Side-chain swaps in a nanobody against a TIGR02594 family protein

The target, a TIGR02594 family protein from Hyphomicrobiales: MADPVWLREAERHLGTREWPGRRHNPSVVTFFAKAGFAGIRDDETPWCAAFVNAVLANIHLPTTGKLTARSFLNWGKPISSAERGAIAVFRRGLSTWQGHVGFVLEADATHIILLGGNQSNAVTKAGYPRSKLLGLRWPSAS

The starting binder, a nanobody of 114 residues: QVQLVESGGGLVQAEGSLRLSCLVSGDYFDNAIMGWYRQAPGKQREFVARIISPSSIKYADSVRGRFTISKDNSKKTLYLQMGSLQPEDTAVYYCRLDVVRDYWGQGTQVTVSS

Backbone model:
């Protein structure tokens, strides 16, 4: 089984992290630029959506053009199964507007494991409860 | 930057119990996917248990019902409570943390005598 090209592109960034203190990792700043927000030059602005959009832009797939995680709820086509390579959007806390977004690596009955940006200030693998899942998306173009 | 130190292994009689601990140093513990693996002499390393959260735990069929995985975020420690131990549970037990890449401890020996 071959991984989708966007998932392989995302995996290239595992370990990219915010730098401590006042310095900013140029790789994180570049995610904003690739997402269409070159004016953001710090790594303290939330960047999970910027990361996903940068990955998509790098392989010439449509982006959302936005920095909000929930913008991905209208991206691509909806799917019902947490397939490896899907884009998953999660609610964050009690917020009605904030969220988290990343690429699905695997799932079980209660959790989905995401490859995502801004997870513990880095691009990492982390698990999220399905009870907070807002949507699963797949690229519709080709 | 990440170190995993296992402890709690030893010699125990069949049907006995042991509790393994894995102390994690580093920044990634709270969101890390963690687990236990084991390797008997002459065999490949095999999966034992994985935890993401108290509500997301997976066990190998051979240990389900006998072993309990847990973690304590405040102590940055992963646990494996092993009960009803059998000689076939004899192995070196390794702690695993998967966050950026796989990190492994050096292992702790568990020996179950009949």
């Amino acid at each position: 089984m071959a991984d989708p090209v966007w998932l392989r592109e995302a995996e290239r960034h595992l370990g990219t992290r915010e730098w401590p203190g006042r310095r900013h990792n140029p790789s994180v700043v570049t995610f904003f630029a690739k997402a269409g927000f070159a004016g953001i030059r710090d790594d303290e602005t939330p960047w999970c959506a910027a990361f996903v959009n940068a990955v998509l832009a790098n392989i010439h797939l449509p982006t959302t053009g936005k920095l909000t995680a929930r913008s991905f709820l209208n991206w691509g086509k909806p799917i019902s199964s947490a397939e490896r390579g899907a884009i998953a959007v999660f609610r964050r806390g009690l917020s009605t507007w904030q969220g988290h977004v990343g690429f699905v690596l695997e799932a079980d009955a209660t959790h989905i494991i995401l490859l995502g940006g801004n997870q513990s200030n880095a691009v990492t693998k982390a698990g999220y409860p399905r009870s907070k899942l807002l949507g699963l998306r797949w690229p519709s173009a080709s | 930057q990440v170190q995993l130190v296992e402890s709690g292994g030893g010699l125990v009689q069949a049907e006995g119990s042991l509790r393994l601990s894995c102390l994690v140093s580093g920044d990634y513990f709270d969101n890390a996917i963690m687990g236990w693996y084991r390797q008997a002499p002459g065999k490949q390393r095999e999966f034992v248990a994985r935890i993401i959260s108290p509500s997301s735990i997976k066990y190998a069929d051979s240990v389900r019902g006998r072993f309990t995985i847990s973690k304590d975020n405040s102590k940055k420690t992963l646990y494996l409570q092993m009960g009803s131990l059998q000689p076939e549970d004899t192995a070196v037990y390794y702690c695993r943390l998967d966050v950026v890449r796989d990190y492994w401890g050096q292992g702790t020996q568990v020996t179950v005598s009949s």

The site on the target comprised the strand residues E106, H111, I113 and V123 through Y128, along with the loop residues L14, G15, R17, D108, T110 and S120. Residues are numbered sequentially along each chain, without an antibody numbering scheme. All structures and binding effects described here were computed, not measured.

Each mutant was made from the baseline, meaning the best design up to that point. The first baseline was the starting nanobody, which could not be placed on the target with confidence.

1. The first swap was S to F at position 53, in the binder's CDR2, where the serine had no assignable partner. With it, the predicted hold of the binder on the target was about the same. The placement remained uncertain, so little could be learned about an aromatic ring here, and S53 stayed.

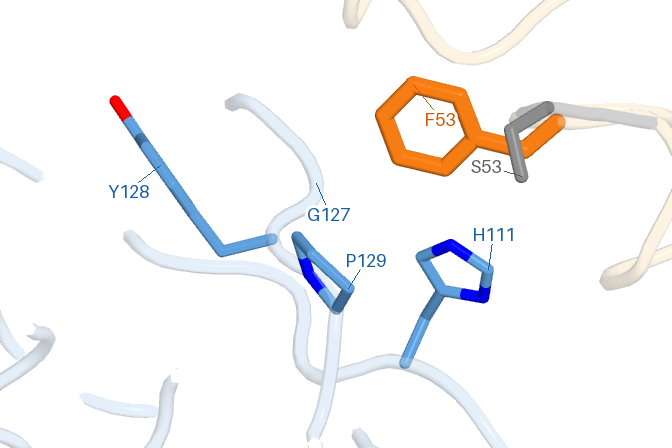
S to F at binder position 53, with the old side chain in gray, the new one in orange, and target H111, G127, Y128 and P129 in blue. The close-ups each come from a single predicted structure, whose polar contacts are dashed; the discussion ignores those that don't recur across predictions.

2. Also in CDR2, S to K at position 56 replaced another serine whose contacts were unknown. Following this swap, the modelled complex was less stable. There was no reliable structure to explain the cost of the long, positive side chain, and the baseline stood.

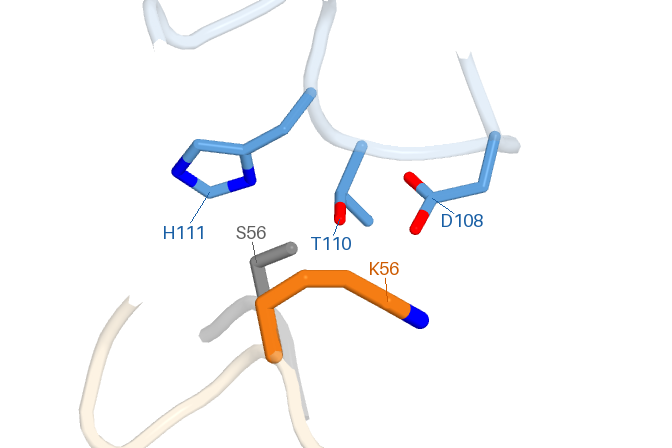
S to K at binder position 56, with target D108, T110 and H111.

3. This mutant combined S to Q at position 55 in CDR2 with V to A at position 99 in CDR3. Neither old residue had a defined contact. Against the target, the pair made for a better predicted binder, which became the baseline. The nanobody now had a definite placement: the backbone of Q55 hydrogen-bonded to target T110, and A99 grazed target T124 and K125. A smaller residue at 99 may have let CDR3 approach the strand, but the effects of the two swaps could not be separated.

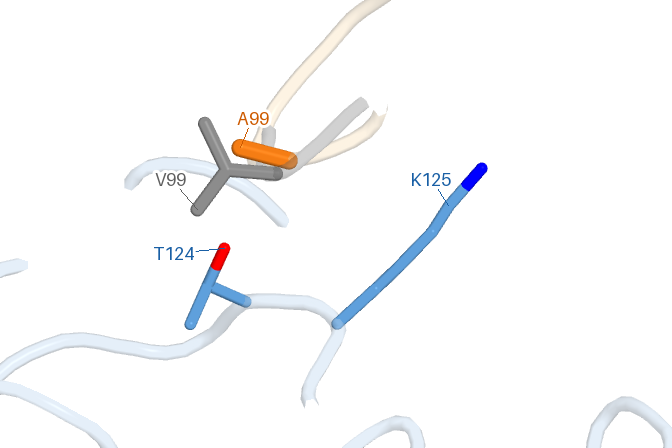
V to A at binder position 99, with target T124 and K125.

4. The swap I to L at position 52 altered a CDR2 residue that rested against target H111, I113 and G127. With leucine, predicted binding weakened, and the placement became uncertain again. The two side chains match in size and are both hydrophobic, so this patch probably preferred the shape of isoleucine, which branches closer to the backbone. I52 was kept.

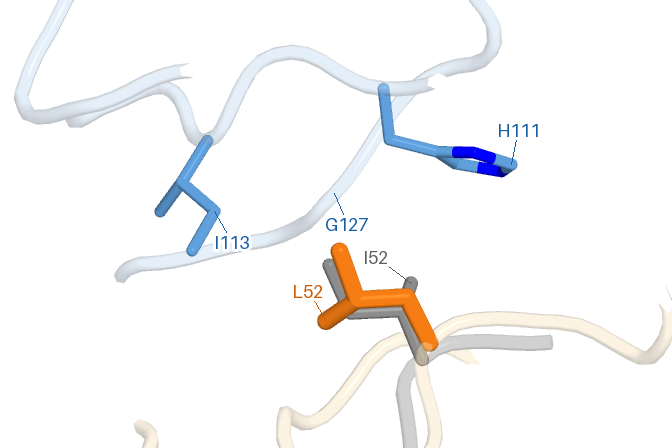
I to L at binder position 52, with target H111, I113 and G127.

5. Next came S to N at position 53, whose serine now hydrogen-bonded to target H111. The direction of predicted binding was steeply downward, and the mutant had no dependable placement. Asparagine is also polar, but its longer amide may not have matched the geometry of the hydroxyl's bond. Phenylalanine had perhaps been tolerated here only because there was then no settled interface to disturb. S53 remained.

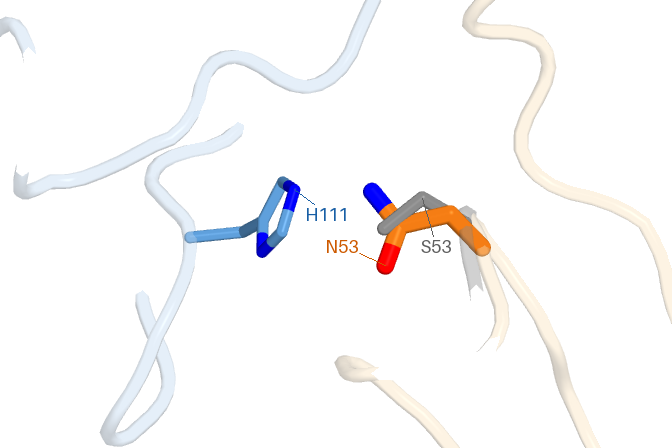
S to N at binder position 53, with target H111.

6. Two swaps came together, N to W at position 31 in CDR1 and K to R at position 58 in CDR2. N31 hydrogen-bonded to the backbone of target G127 through both its backbone and its side chain, while K58 had no consistent partner. With these swaps, the binder's predicted hold loosened greatly, and both were dropped. No new contacts could be assigned. Bulky tryptophan plausibly disrupted the close pairing with the target strand, although arginine may have contributed.

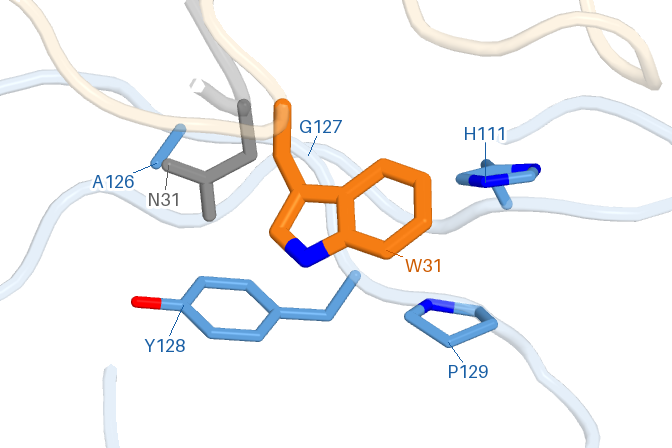
N to W at binder position 31, with target H111 and A126 through P129.

7. The swap S to A at position 56 removed the hydroxyl from a residue that hydrogen-bonded to target D108 and lay against target H111. Following it, the complex was predicted to be less stable, and its arrangement was unclear. Since alanine adds no bulk, the lost bond to the carboxylate was the likeliest cause. Serine was retained.

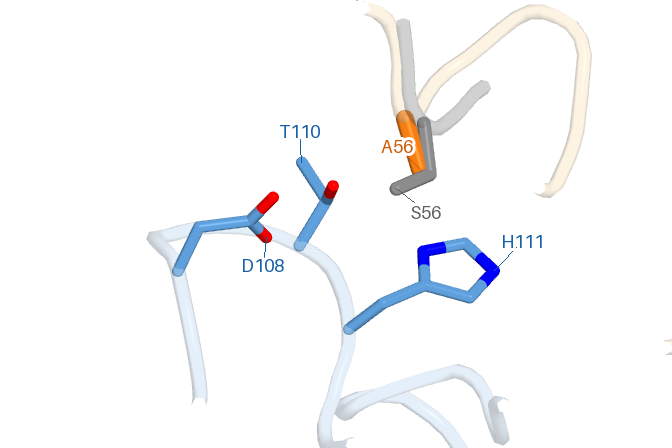
S to A at binder position 56, with target D108, T110 and H111.

8. This mutant carried D to E at position 27 in CDR1 and V to P at position 100 in CDR3. D27 formed a salt bridge with target R17, while V100 touched target G15 and T124 and hydrogen-bonded to T124 through its backbone. The swaps made for a far worse predicted binder, which could not be reliably positioned and was set aside. Proline restricts the backbone and lacks an amide hydrogen, so it may have spoiled the bond to T124, but the glutamate's share was unknown.

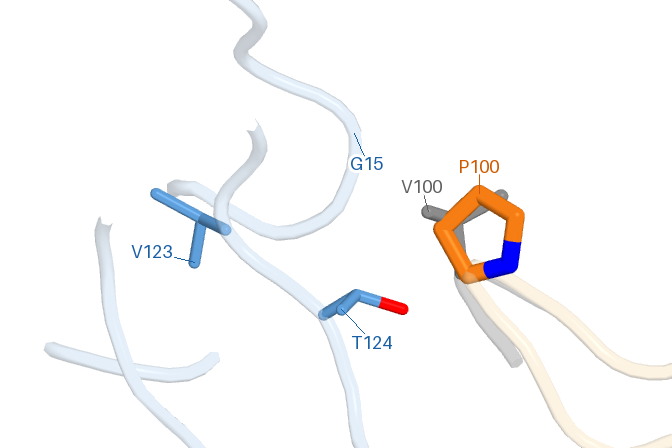
V to P at binder position 100, with target G15, V123 and T124.

9. In CDR2, R to S at position 50 replaced an arginine that formed salt bridges with target E106 and D108. With serine, computed binding weakened, so R50 stayed. S50 found no lasting partner, and other contacts shifted. Binder Y28 gained a hydrogen bond to target R17 and contact with target T124, and binder A99 paired backbones with target K125. Meanwhile, binder F29 left target S120 and A126, and binder N31 lost its side-chain bond to target G127. The gains apparently could not offset these losses and the missing positive charge beside the acidic patch.

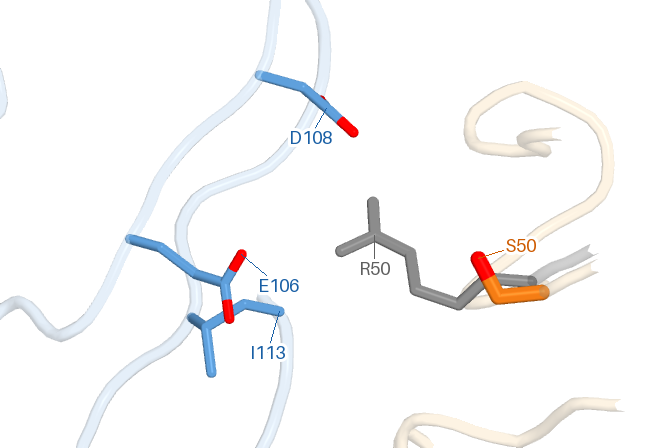
R to S at binder position 50, with target E106, D108 and I113.

10. The swap V to S at position 100 changed the CDR3 valine that lay against target G15 and T124 and made a backbone bond to the latter. Predicted binding moved upward, and this mutant became the baseline. S100 kept the backbone hydrogen bond but gave up the packing. The contacts alone did not explain the gain, though a small polar residue may have sat more comfortably there.

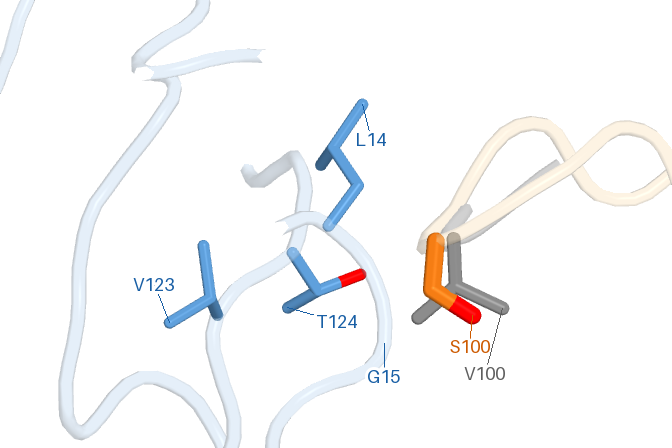
V to S at binder position 100, with target L14, G15, V123 and T124.

11. Here I to V at position 33 in CDR1 accompanied I to W at position 52 in CDR2. I33 sat against target I113, K125 and A126, and I52 against target H111, I113 and G127. With both swaps, the modelled hold loosened sharply, and no trustworthy placement emerged. Shrinking one neighbor of target I113 while greatly enlarging the other probably upset a close fit, though neither swap could be blamed alone. Both isoleucines stayed.

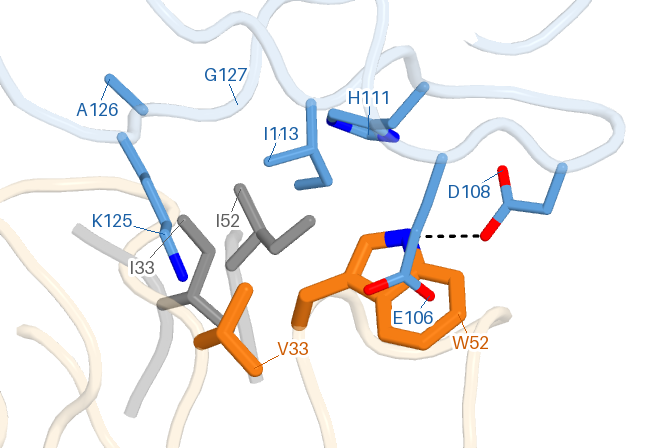
I to V at binder position 33 and I to W at 52, with target residues including H111, I113, K125, A126 and G127.

12. The swap D to H at position 27 replaced the binder's salt-bridge partner for target R17. Following it, the predicted complex was about equally stable, and the baseline kept D27. H27 made no persistent contact. Binder Y28 gained contact with target S120, binder F29 lost target S120 and A126, and binder R50 lost its bridge to target D108. The bridges to R17 and D108 thus appeared dispensable, at least in this arrangement.

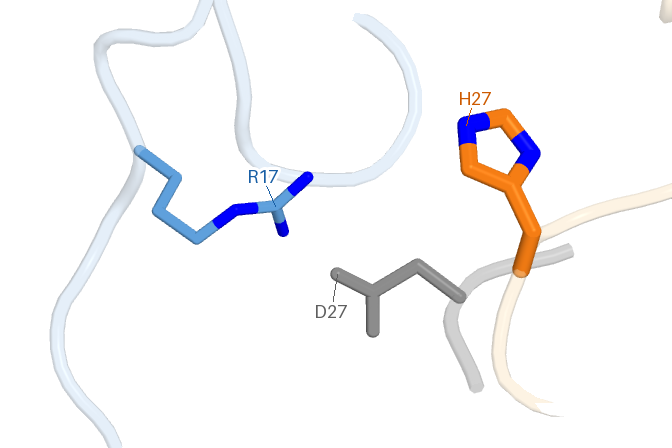
D to H at binder position 27, with target R17.

13. In CDR1, F to Y at position 29 added a hydroxyl to a ring that lay across target S120, T124, K125 and A126. Against the target, this made for a better predicted binder, and it was carried forward. Y29 still rested on S120, T124 and A126, and it hydrogen-bonded to T124 and the backbone of K125. Tyrosine likely suited a surface that offered both room for a ring and polar groups to bond with.

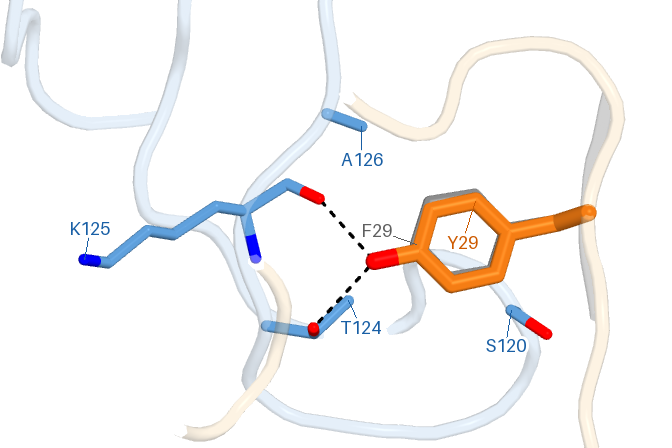
F to Y at binder position 29, with target S120, T124, K125 and A126.

14. The swap S to F at position 56 put a ring in place of the serine that bonded to target D108 and touched target H111. With it, predicted binding weakened greatly, and the baseline stood. F56 contacted both residues but made no hydrogen bond, probably leaving a carboxylate against a nonpolar face. Lysine and alanine had also fared worse than serine, suggesting that both small size and a hydroxyl mattered.

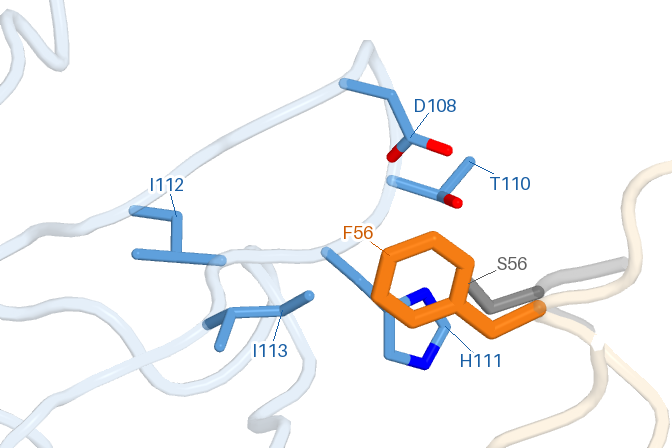
S to F at binder position 56, with target D108 and T110 through I113.

15. This mutant joined P to F at position 54 in CDR2 with the reversion S to V at position 100. P54 had no regular target contact, and S100 made its backbone bond to target T124. Expected binding went sharply downward, and neither swap was kept. F54 found no stable partner, while V100 retained the bond and again touched target G15 and T124. Valine had already compared poorly with serine, and losing proline may also have changed the shape of CDR2, but that effect was not isolated.

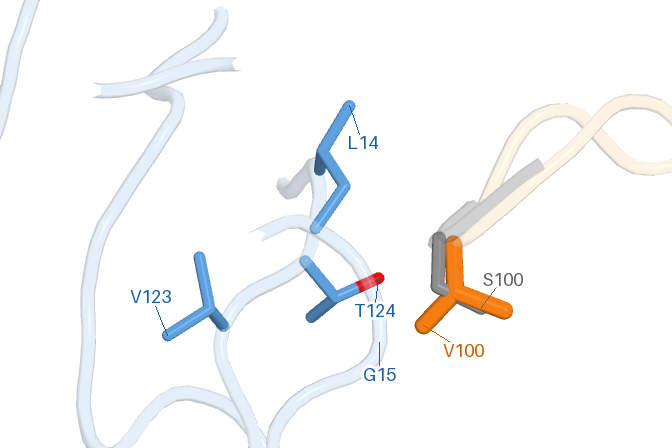
S to V at binder position 100, with target L14, G15, V123 and T124.

16. The swaps were Y to N at position 29 and K to V at position 58. Y29 covered target S120, T124 and A126 and bonded to T124 and K125, while K58 by now formed a salt bridge with target E106. With this pair, the predicted hold became far looser, and both were discarded. N29 touched only target S120, and V58 had no sustained contact. Losing the ring, its hydrogen bonds and the charge pair could all have contributed.

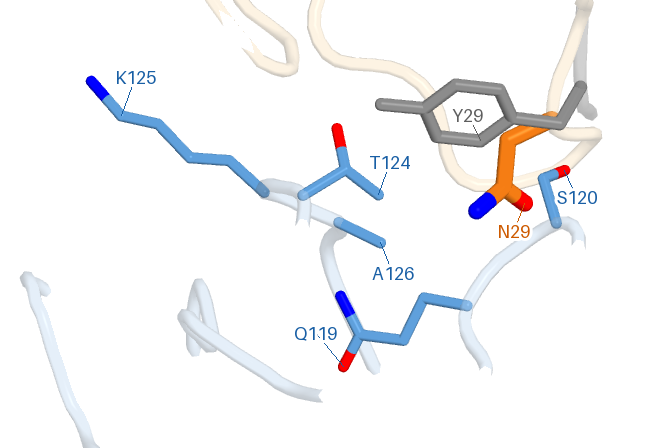
Y to N at binder position 29, with target Q119, S120, T124, K125 and A126.

The best design overall was mutant 13: QVQLVESGGGLVQAEGSLRLSCLVSGDYYDNAIMGWYRQAPGKQREFVARIISPQSIKYADSVRGRFTISKDNSKKTLYLQMGSLQPEDTAVYYCRLDASRDYWGQGTQVTVSS

It carried F to Y at position 29, S to Q at position 55, V to A at position 99 and V to S at position 100. It was predicted to bind far better than the start, with a confidently modelled interface.

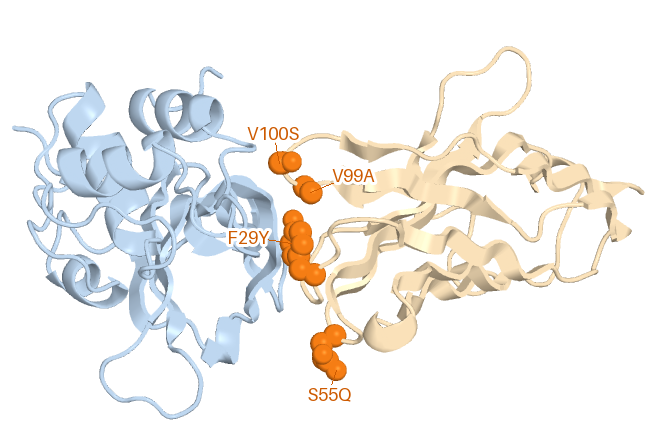
The whole final complex, with the target in pale blue, the binder in pale orange, and side chains that differ from the start as orange spheres.

The predictions favored a binder that followed the target strand from T124 to G127 with hydrogen bonds, supplied by a tyrosine at 29, an asparagine at 31 and the backbone of a small serine at 100. Around target I113 they favored branched hydrophobic residues, with the evidence clearer for binder I52 than for I33. Beside target H111 and D108 they favored small hydroxyl side chains at binder positions 53 and 56. Binder Q55 and A99 were supported only as a pair.

They also favored positive charge facing target E106 and D108, from binder R50 and perhaps K58. Binder D98 formed a salt bridge with target K125 but was never varied, while binder D27 could give way to histidine at little predicted cost. The swaps to avoid were those that reshaped I52, enlarged the bonded serines of CDR2, or removed the hydroxyl at 56 or the charge at 50. Tryptophan at 31, asparagine at 29, phenylalanine at 54 and proline at 100 were suspect too, although each was seen only alongside another swap.